Interviewer: The site on this TIGR03067 domain-containing protein from Spirochaetia is largely a sheet surface, with valines lying among charged and polar side chains. How does a binder cover the greasy part while accommodating its polar neighbours? We start from a 91-residue minibinder.

The target sequence is: MGGGPQSDQETPLVPVPESLEERYLGHWSQGEDSECSISLIIERNDAGELTFRLSGARTAVSGHANATEQWIYLDEVASANFDASAGVLVFRNQGGPDNEPAISECDEKVIVLVPGKR

The starting binder is: NHGKPITFEELREALKKLGRTEEAVDKDGNTYIFERASWRDSDGNKMMLLYIIINFVDGEEEYLLVVYKPSASLEEVARRALRKIREAFAR

In silico complex, binder last:
């Protein structure tokens, strides 16, 4: 078993793009034990670029998103870690440069977001 | 690479006190922020998450998570968390 001697043939420089971005697409909302009202919508715009709309009780912000295998970055506003085994986003409410919360009315630092029904 | 992490005993005590958030400091001065969250999966089963932020003394940060069921013992969660912490220290 084991890999071949020429890893160039089996060593892709970039992960498969569709699985990277598709895991993040959709509507995400806070799990049942969070006291914060958080909605995150991740979708592609007409140009095919990944975008987000993040909403709290009094906060609304949108912009562009950048996805990696384990993380999605929402401009300089916030970030979330994808956990594939549980199918959730672990949203960091203190992901900004100065630890400023993305949803300022929410004092929770980490909120689990689940696929929402709206 | 980052010296010695929190001991099992120190980690277990922090997790024992953990409500939603808890903090700890190891002997080398690295700090740990623990956050607990929960949700229900698509089958209606309650799931738990332990989120760990490590602030290393050199200024680097590491982010770890442990997904577990409510039936897991404190010791099981602590052992899984310590394994991930040790991996982060070894990079």

Designer: Every structure and effect on binding here is a computational call, based on how a model rates the interface, and none is measured. Each variant is compared with the parent, meaning the best design up to that point.

Interviewer: What verdict would you give R40Y, Y63F and V67L together?

Designer: Unfavourable; predicted binding falls sharply. In the parent, binder Tyr63 lies against the target's Trp71 and Arg92 and hydrogen-bonds to that arginine, while binder Arg40 and Val67 only graze the target. Phenylalanine lacks the hydroxyl, which may matter, but the variant has no reliable docked structure and the substitutions can't be separated.

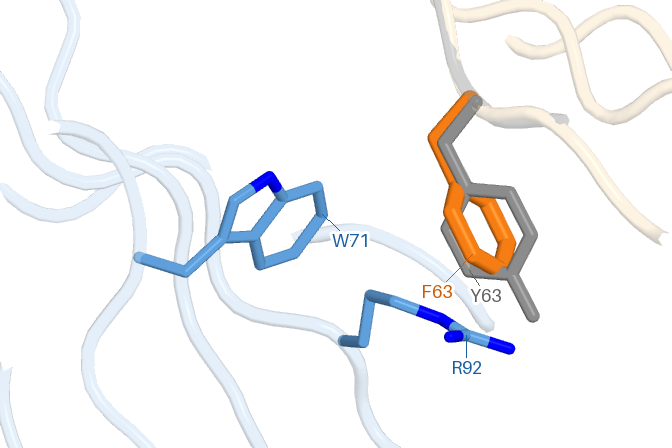
Y63F beside the target's Trp71 and Arg92, with the old side chain gray, the new one orange and target residues blue. Throughout, dashed lines are the polar contacts of just the one model drawn; a bond that most other predictions lack is treated as absent in the text.

Interviewer: Should W39F be avoided?

Designer: In this parent, yes; predicted binding drops. Trp39, on the binder's second strand, covers the target's Ala86, Val88, Val112 and Val114. A smaller ring may fill that hydrophobic patch less well in these surroundings, though the variant's placement is too uncertain to tell.

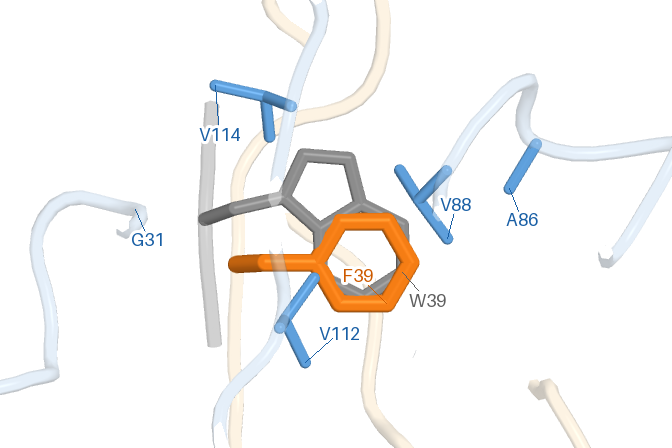
W39F with the target's Ala86, Val88, Val112 and Val114.

Interviewer: Is binding enhanced by R20K?

Designer: No, it's essentially unaltered in the prediction. Arg20, in a binder loop, packs and forms a salt bridge with the target's Glu108, and hydrogen-bonds to the backbone of target Asp33. Lysine keeps only the salt bridge, so the rest seems dispensable. The parent stays.

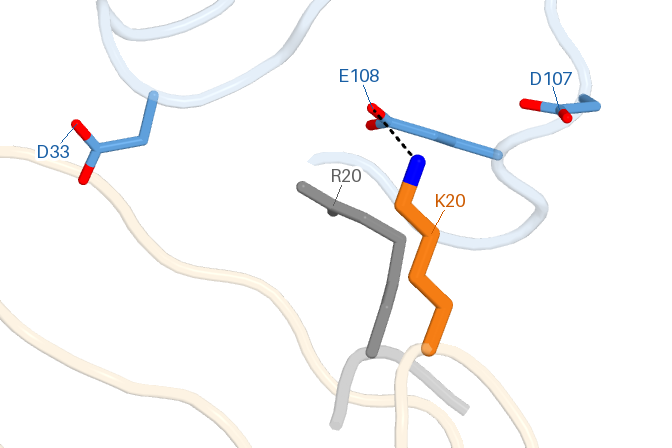
R20K near the target's Asp33 and Glu108.

Interviewer: Is combining W39Y, R40F and L65P likely to be harmful?

Designer: No, it's predicted to be beneficial. Binder Tyr39 still covers the target's Val88, Val112 and Val114, though it lets go of Ala86. Binder Phe40 rests on target Asp33, where arginine only brushed Glu32. Pro65, on the binder's fourth strand, keeps leucine's contact with target Asp83 but loses Val90. Binder Tyr51 also gains packing and a hydrogen bond with target Asn81. No substitution can take the credit alone, and all three pass into the new parent.

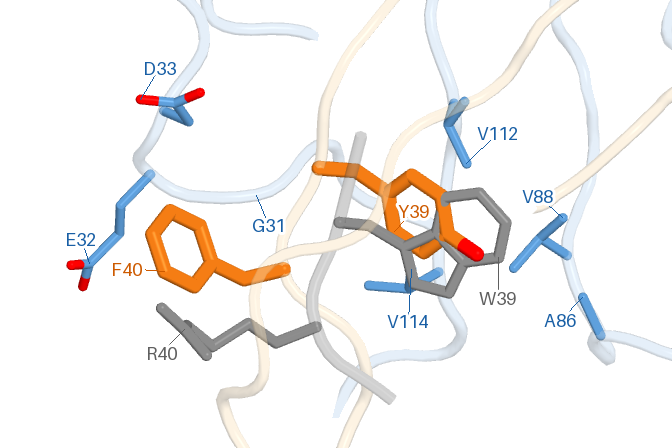
W39Y and R40F with the target's Glu32, Asp33, Val88, Val112 and Val114.

Interviewer: Does the set Y39R, F40Y and K46A reduce affinity?

Designer: Yes, predicted affinity decreases greatly, and no dependable complex emerges. Binder position 39 brings a charge to the target's valines, position 40 adds a hydroxyl near target Asp33, and alanine removes binder Lys46's salt bridge to that aspartate. Any of these could contribute.

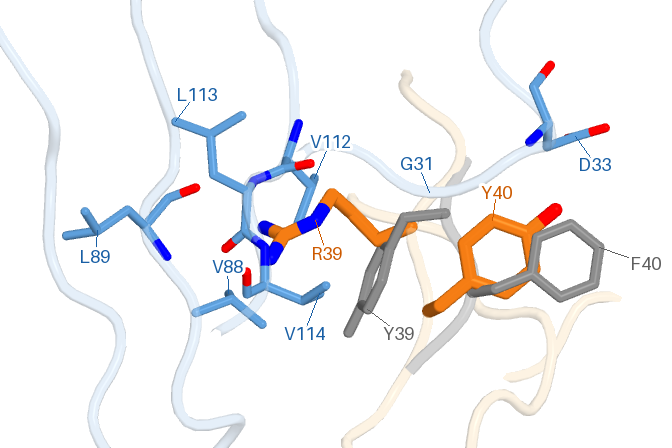
Y39R and F40Y laid onto the parent's pose, near the target's Asp33, Val88, Val112 and Val114.

Interviewer: Where does E35D stand relative to the parent?

Designer: Behind it in predicted binding. Glu35, on the binder's second strand, lies against the target's Lys109 and Val110. Aspartate keeps the charge but is a methylene shorter and reaches only Val110, which suggests that length matters.

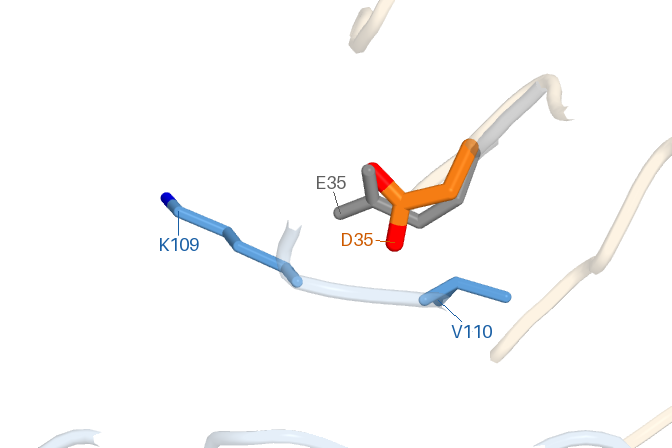
E35D beside the target's Lys109 and Val110.

Interviewer: What's your verdict on E35N?

Designer: Unfavourable; modelled binding goes far down. Asparagine is as short as aspartate and also uncharged. Losing both reach and attraction to the target's Lys109 could explain the larger fall, but there's no trustworthy pose to check.

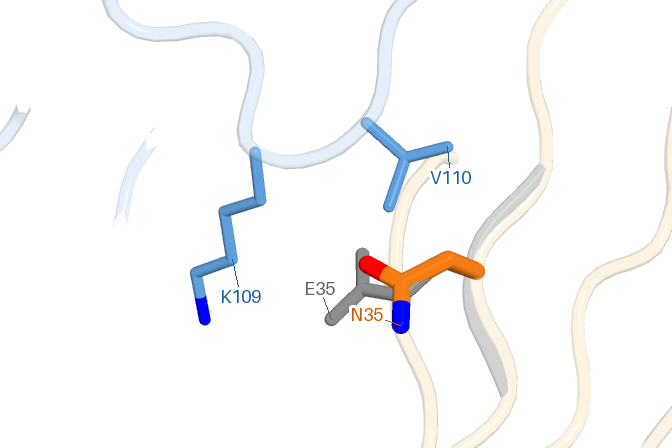
E35N laid onto the parent's pose, beside the target's Lys109 and Val110.

Interviewer: Should we avoid E35M with Y39E and F40Y?

Designer: Yes, predicted binding drops steeply, and the binder finds no convincing position. Methionine has length but no charge to offer the target's Lys109, and binder Glu39 would put a carboxylate on the valine patch, where shedding water is costly. Tyr40 again arrives with other changes, so its own effect is unknown.

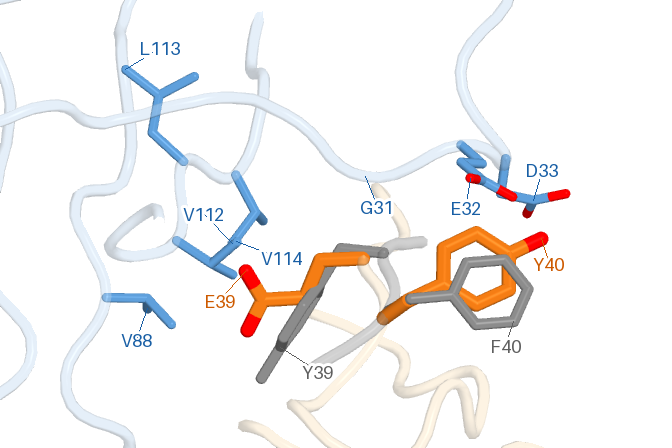
Y39E and F40Y laid onto the parent's pose, near the target's Asp33, Val88, Val112 and Val114.

Interviewer: Does A37Y enhance binding?

Designer: Yes, the prediction has it enhanced. Ala37, on the binder's second strand, scarcely reaches the target's Val110 and Val112. Tyrosine packs against Val110, plausibly filling space that a methyl group leaves open. Binder Ser42 also gains a hydrogen bond to the backbone of target Pro115. Binder Tyr51 gives up packing with target Asn81 and Arg92 but keeps its hydrogen bond to Asn81. This variant becomes the parent.

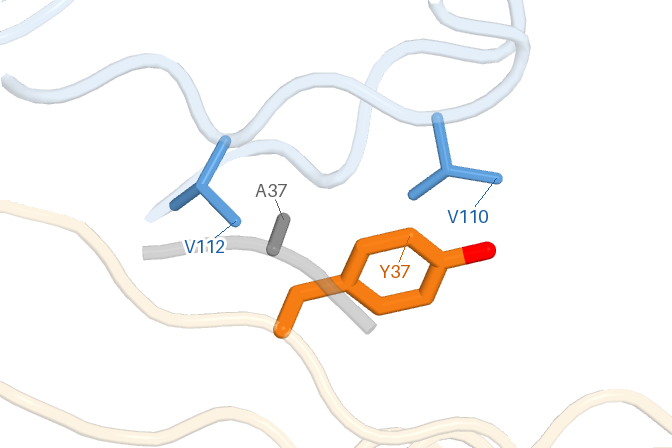
A37Y with the target's Val110 and Val112.

Interviewer: Are V25E, Y39F and Y63E together likely to do harm?

Designer: Yes, the model expects great harm. Binder position 25 makes no steady contact either way. Of the target's valines, binder Phe39 holds only Val112. Binder Glu63 forms a salt bridge with target Arg92 but abandons Trp71. The binder's Ser42 and Tyr51 lose their hydrogen bonds, and its Leu49 leaves target Val112, although its Val67 picks up target Asp83. A new salt bridge doesn't rescue the combination, and the blame can't be assigned.

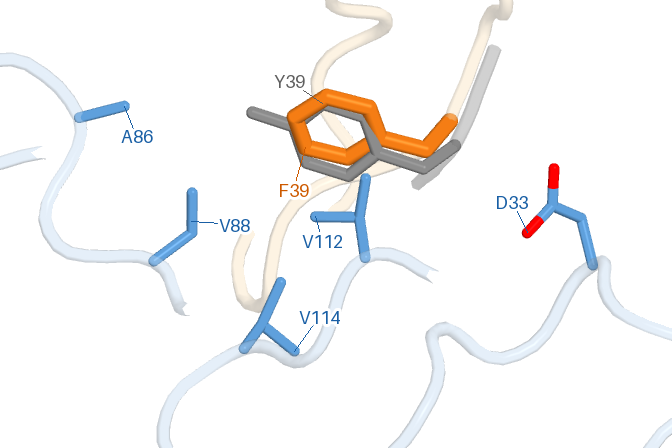
Y39F with the target's Val88, Val112 and Val114.

Interviewer: Does Y63W reduce affinity?

Designer: Yes, computed affinity decreases a great deal. Tryptophan touches the target's Trp71 and Arg92 just as tyrosine does, but binder Tyr51 loses its hydrogen bond to target Asn81. Perhaps the bulkier ring disturbs the neighbouring fit.

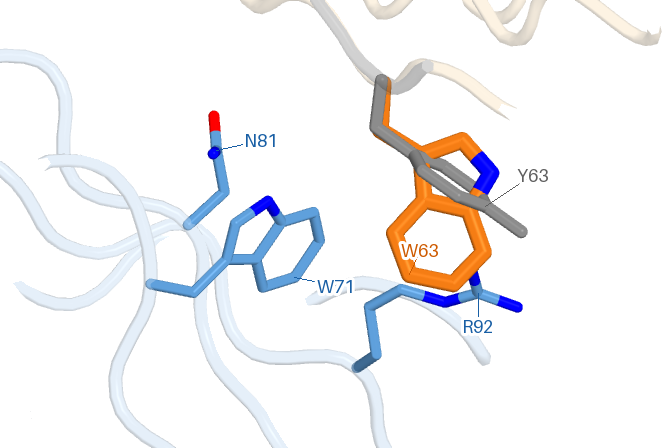
Y63W among the target's Trp71, Asn81 and Arg92.

Interviewer: Where does K84L stand against the parent?

Designer: Far behind, by prediction. Lys84, on the binder's second helix, forms a salt bridge with the target's Asp83. Leucine can't pair with a carboxylate, which probably contributes, although the variant's docking is unresolved.

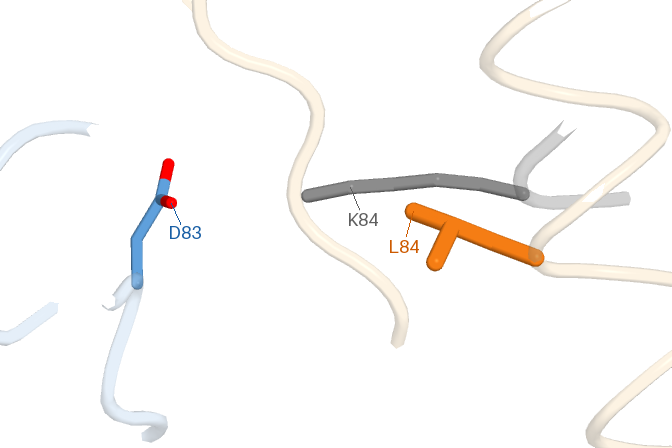
K84L beside the target's Asp83.

Interviewer: How would you judge Y39K?

Designer: Unfavourable; predicted binding goes down sharply, with no credible pose. Lysine replaces the ring over the target's Val88, Val112 and Val114 with a flexible, charged chain. This time the charge arrives alone, which supports the idea that the patch needs a nonpolar cover.

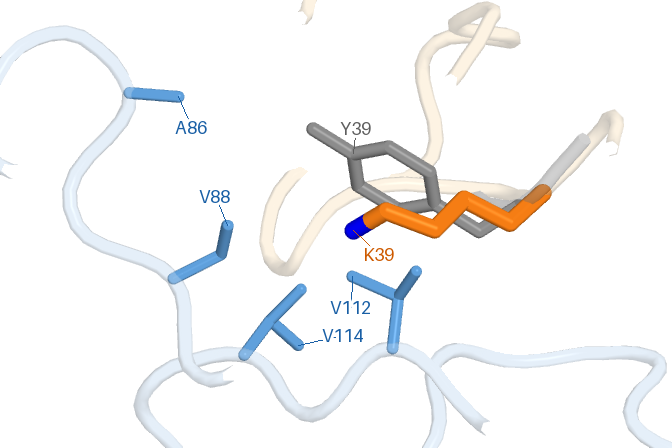
Y39K laid onto the parent's pose, over the target's Val88, Val112 and Val114.

Interviewer: Should L49Y be avoided?

Designer: Yes, modelled binding drops heavily. Leu49, on the binder's third strand, sits against the target's Val90 and Val112. Tyrosine may be too long or too polar for that space, but the model can't place the variant with any assurance.

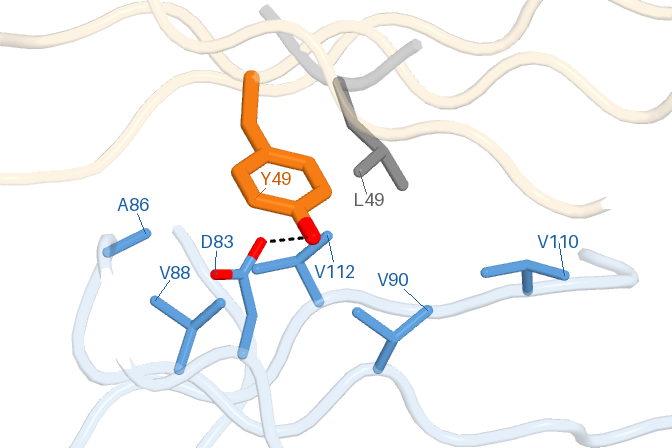
L49Y near the target's Val90 and Val112.

Interviewer: Is binding enhanced by Y39W?

Designer: No, it's predicted to be greatly diminished, and the binding mode becomes uncertain. Tryptophan covers the target's valines in the starting design, but the binder now carries Tyr37, Phe40 and Pro65. I infer that this altered interface no longer accommodates the larger ring.

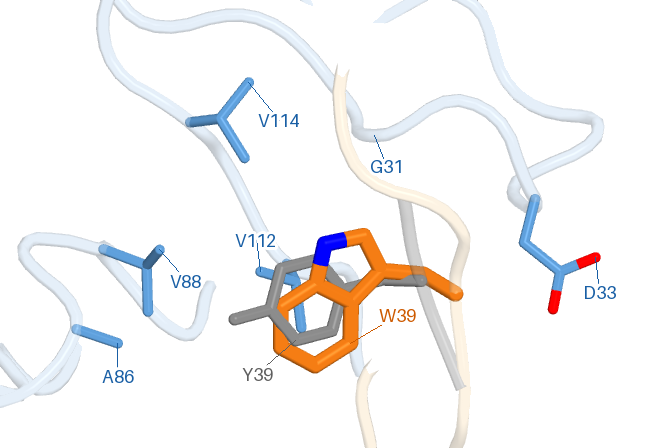
Y39W with the target's Val88, Val112 and Val114.

Interviewer: Is Y51F likely to be harmful?

Designer: Yes, very harmful in the prediction. Tyr51, on the binder's third strand, lies on the target's Val90 and Val110 and hydrogen-bonds to its Asn81. Only the hydroxyl is removed, so that bond is the likely loss, though no firm structure confirms it.

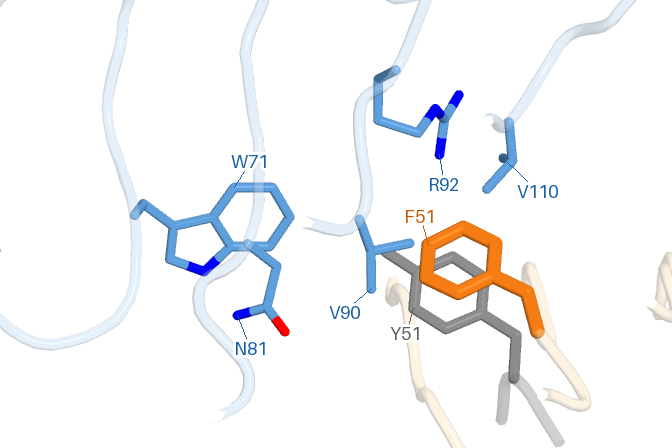
Y51F near the target's Asn81, Val90 and Val110.

Interviewer: Does D41W lower affinity?

Designer: Yes, predicted affinity decreases markedly. Binder Asp41, on the second strand, hardly meets the target's Val114. With tryptophan the binder docks differently, and the ring only skims target Pro115 and Lys117. The extra bulk seems to disrupt the fit without gaining useful packing.

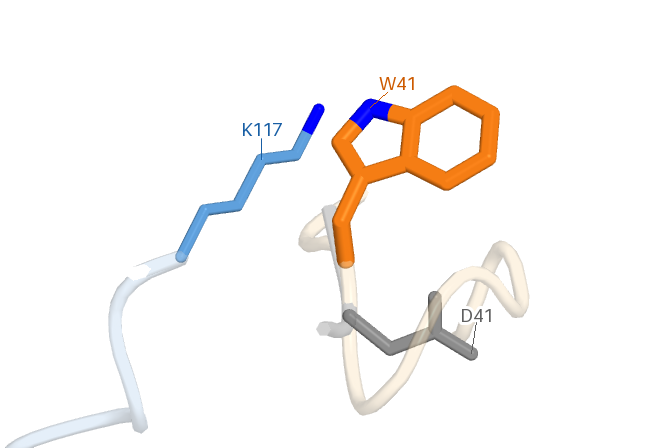
D41W near the target's Lys117, with the old binder laid onto the new pose.

Interviewer: Where does R91N stand?

Designer: Level with the parent in predicted binding. Arg91, at the binder's C-terminus, makes glancing contact with the target's Gln70, and asparagine makes no steady contact. There seems little to lose, and the parent is retained.

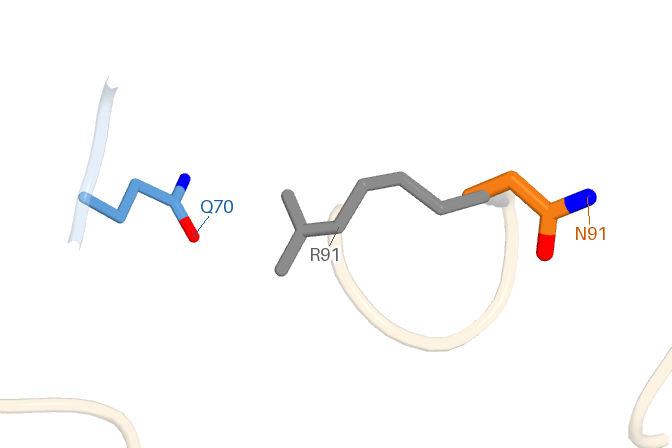
R91N near the target's Gln70.

Interviewer: What verdict would you give Y39F on its own?

Designer: Favourable; predicted binding goes up, and the substitution is kept. Phenylalanine covers the target's Val88, Val112 and Val114 as tyrosine does, so the contacts don't explain the gain. Shedding a hydroxyl beside nonpolar groups may help. This points to V25E or Y63E as the trouble in the earlier combination. Phenylalanine also trails tryptophan in the starting design, so the preferred ring appears to depend on its surroundings.

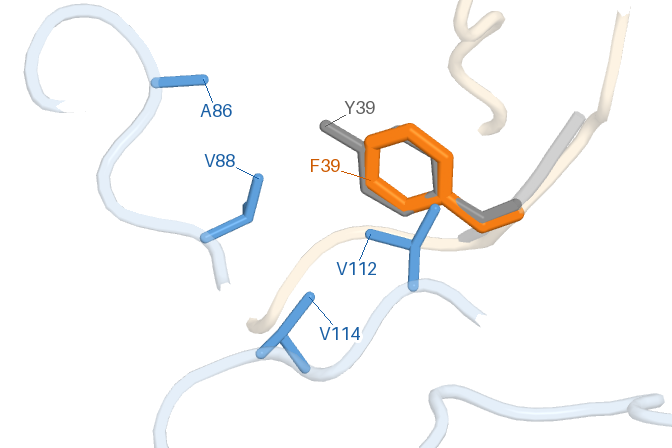
Y39F over the target's Val88, Val112 and Val114.

Interviewer: Which design comes out best overall?

Designer: That one, carrying A37Y, W39F, R40F and L65P relative to the start. Its predicted binding is far better, and its interface is modelled with confidence.

Its sequence is: NHGKPITFEELREALKKLGRTEEAVDKDGNTYIFERYSFFDSDGNKMMLLYIIINFVDGEEEYLPVVYKPSASLEEVARRALRKIREAFAR

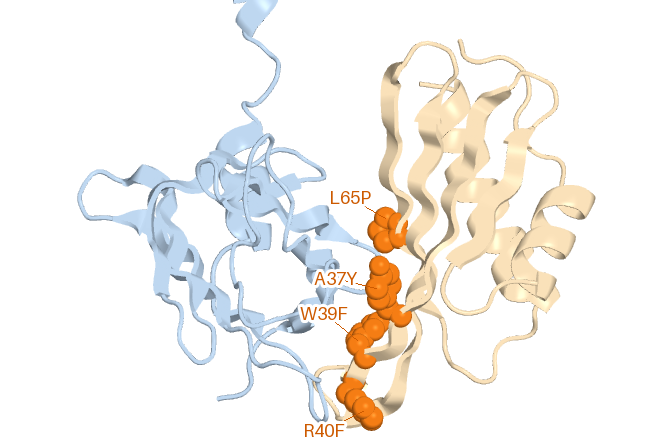
The final complex, with the target pale blue, the binder pale orange and side chains that differ from the start as orange spheres.

Interviewer: So what does this target want from a binder?

Designer: The predictions favor a closely fitted hydrophobic cover for its valines: binder Phe39 over the target's Val88, Val112 and Val114, Leu49 on Val90 and Val112, and Tyr37 on Val110. Around that, they favor polar partners. Binder Tyr51 hydrogen-bonds to target Asn81 while covering Val90 and Val110, binder Tyr63 packs with target Trp71 and hydrogen-bonds to Arg92, and binder Lys84 pairs with target Asp83. Binder Ser42 meets the backbone of target Pro115.

Binder Phe40 ends up against the target's Gly31 and Glu32, and binder Pro65 against its Asn81 and Asp83, though neither substitution is assessed alone. Lysine at binder position 20 and asparagine at 91 appear tolerated.

In the binder, the predictions argue against charge at 39, shortening Glu35, and removing Tyr51's hydroxyl or Lys84's charge. They also disfavor tryptophan at 41 or 63, tyrosine at 49, and tryptophan at 39 once the other changes are in place. Added bulk is favored at 37, where alanine falls short of the target's valines.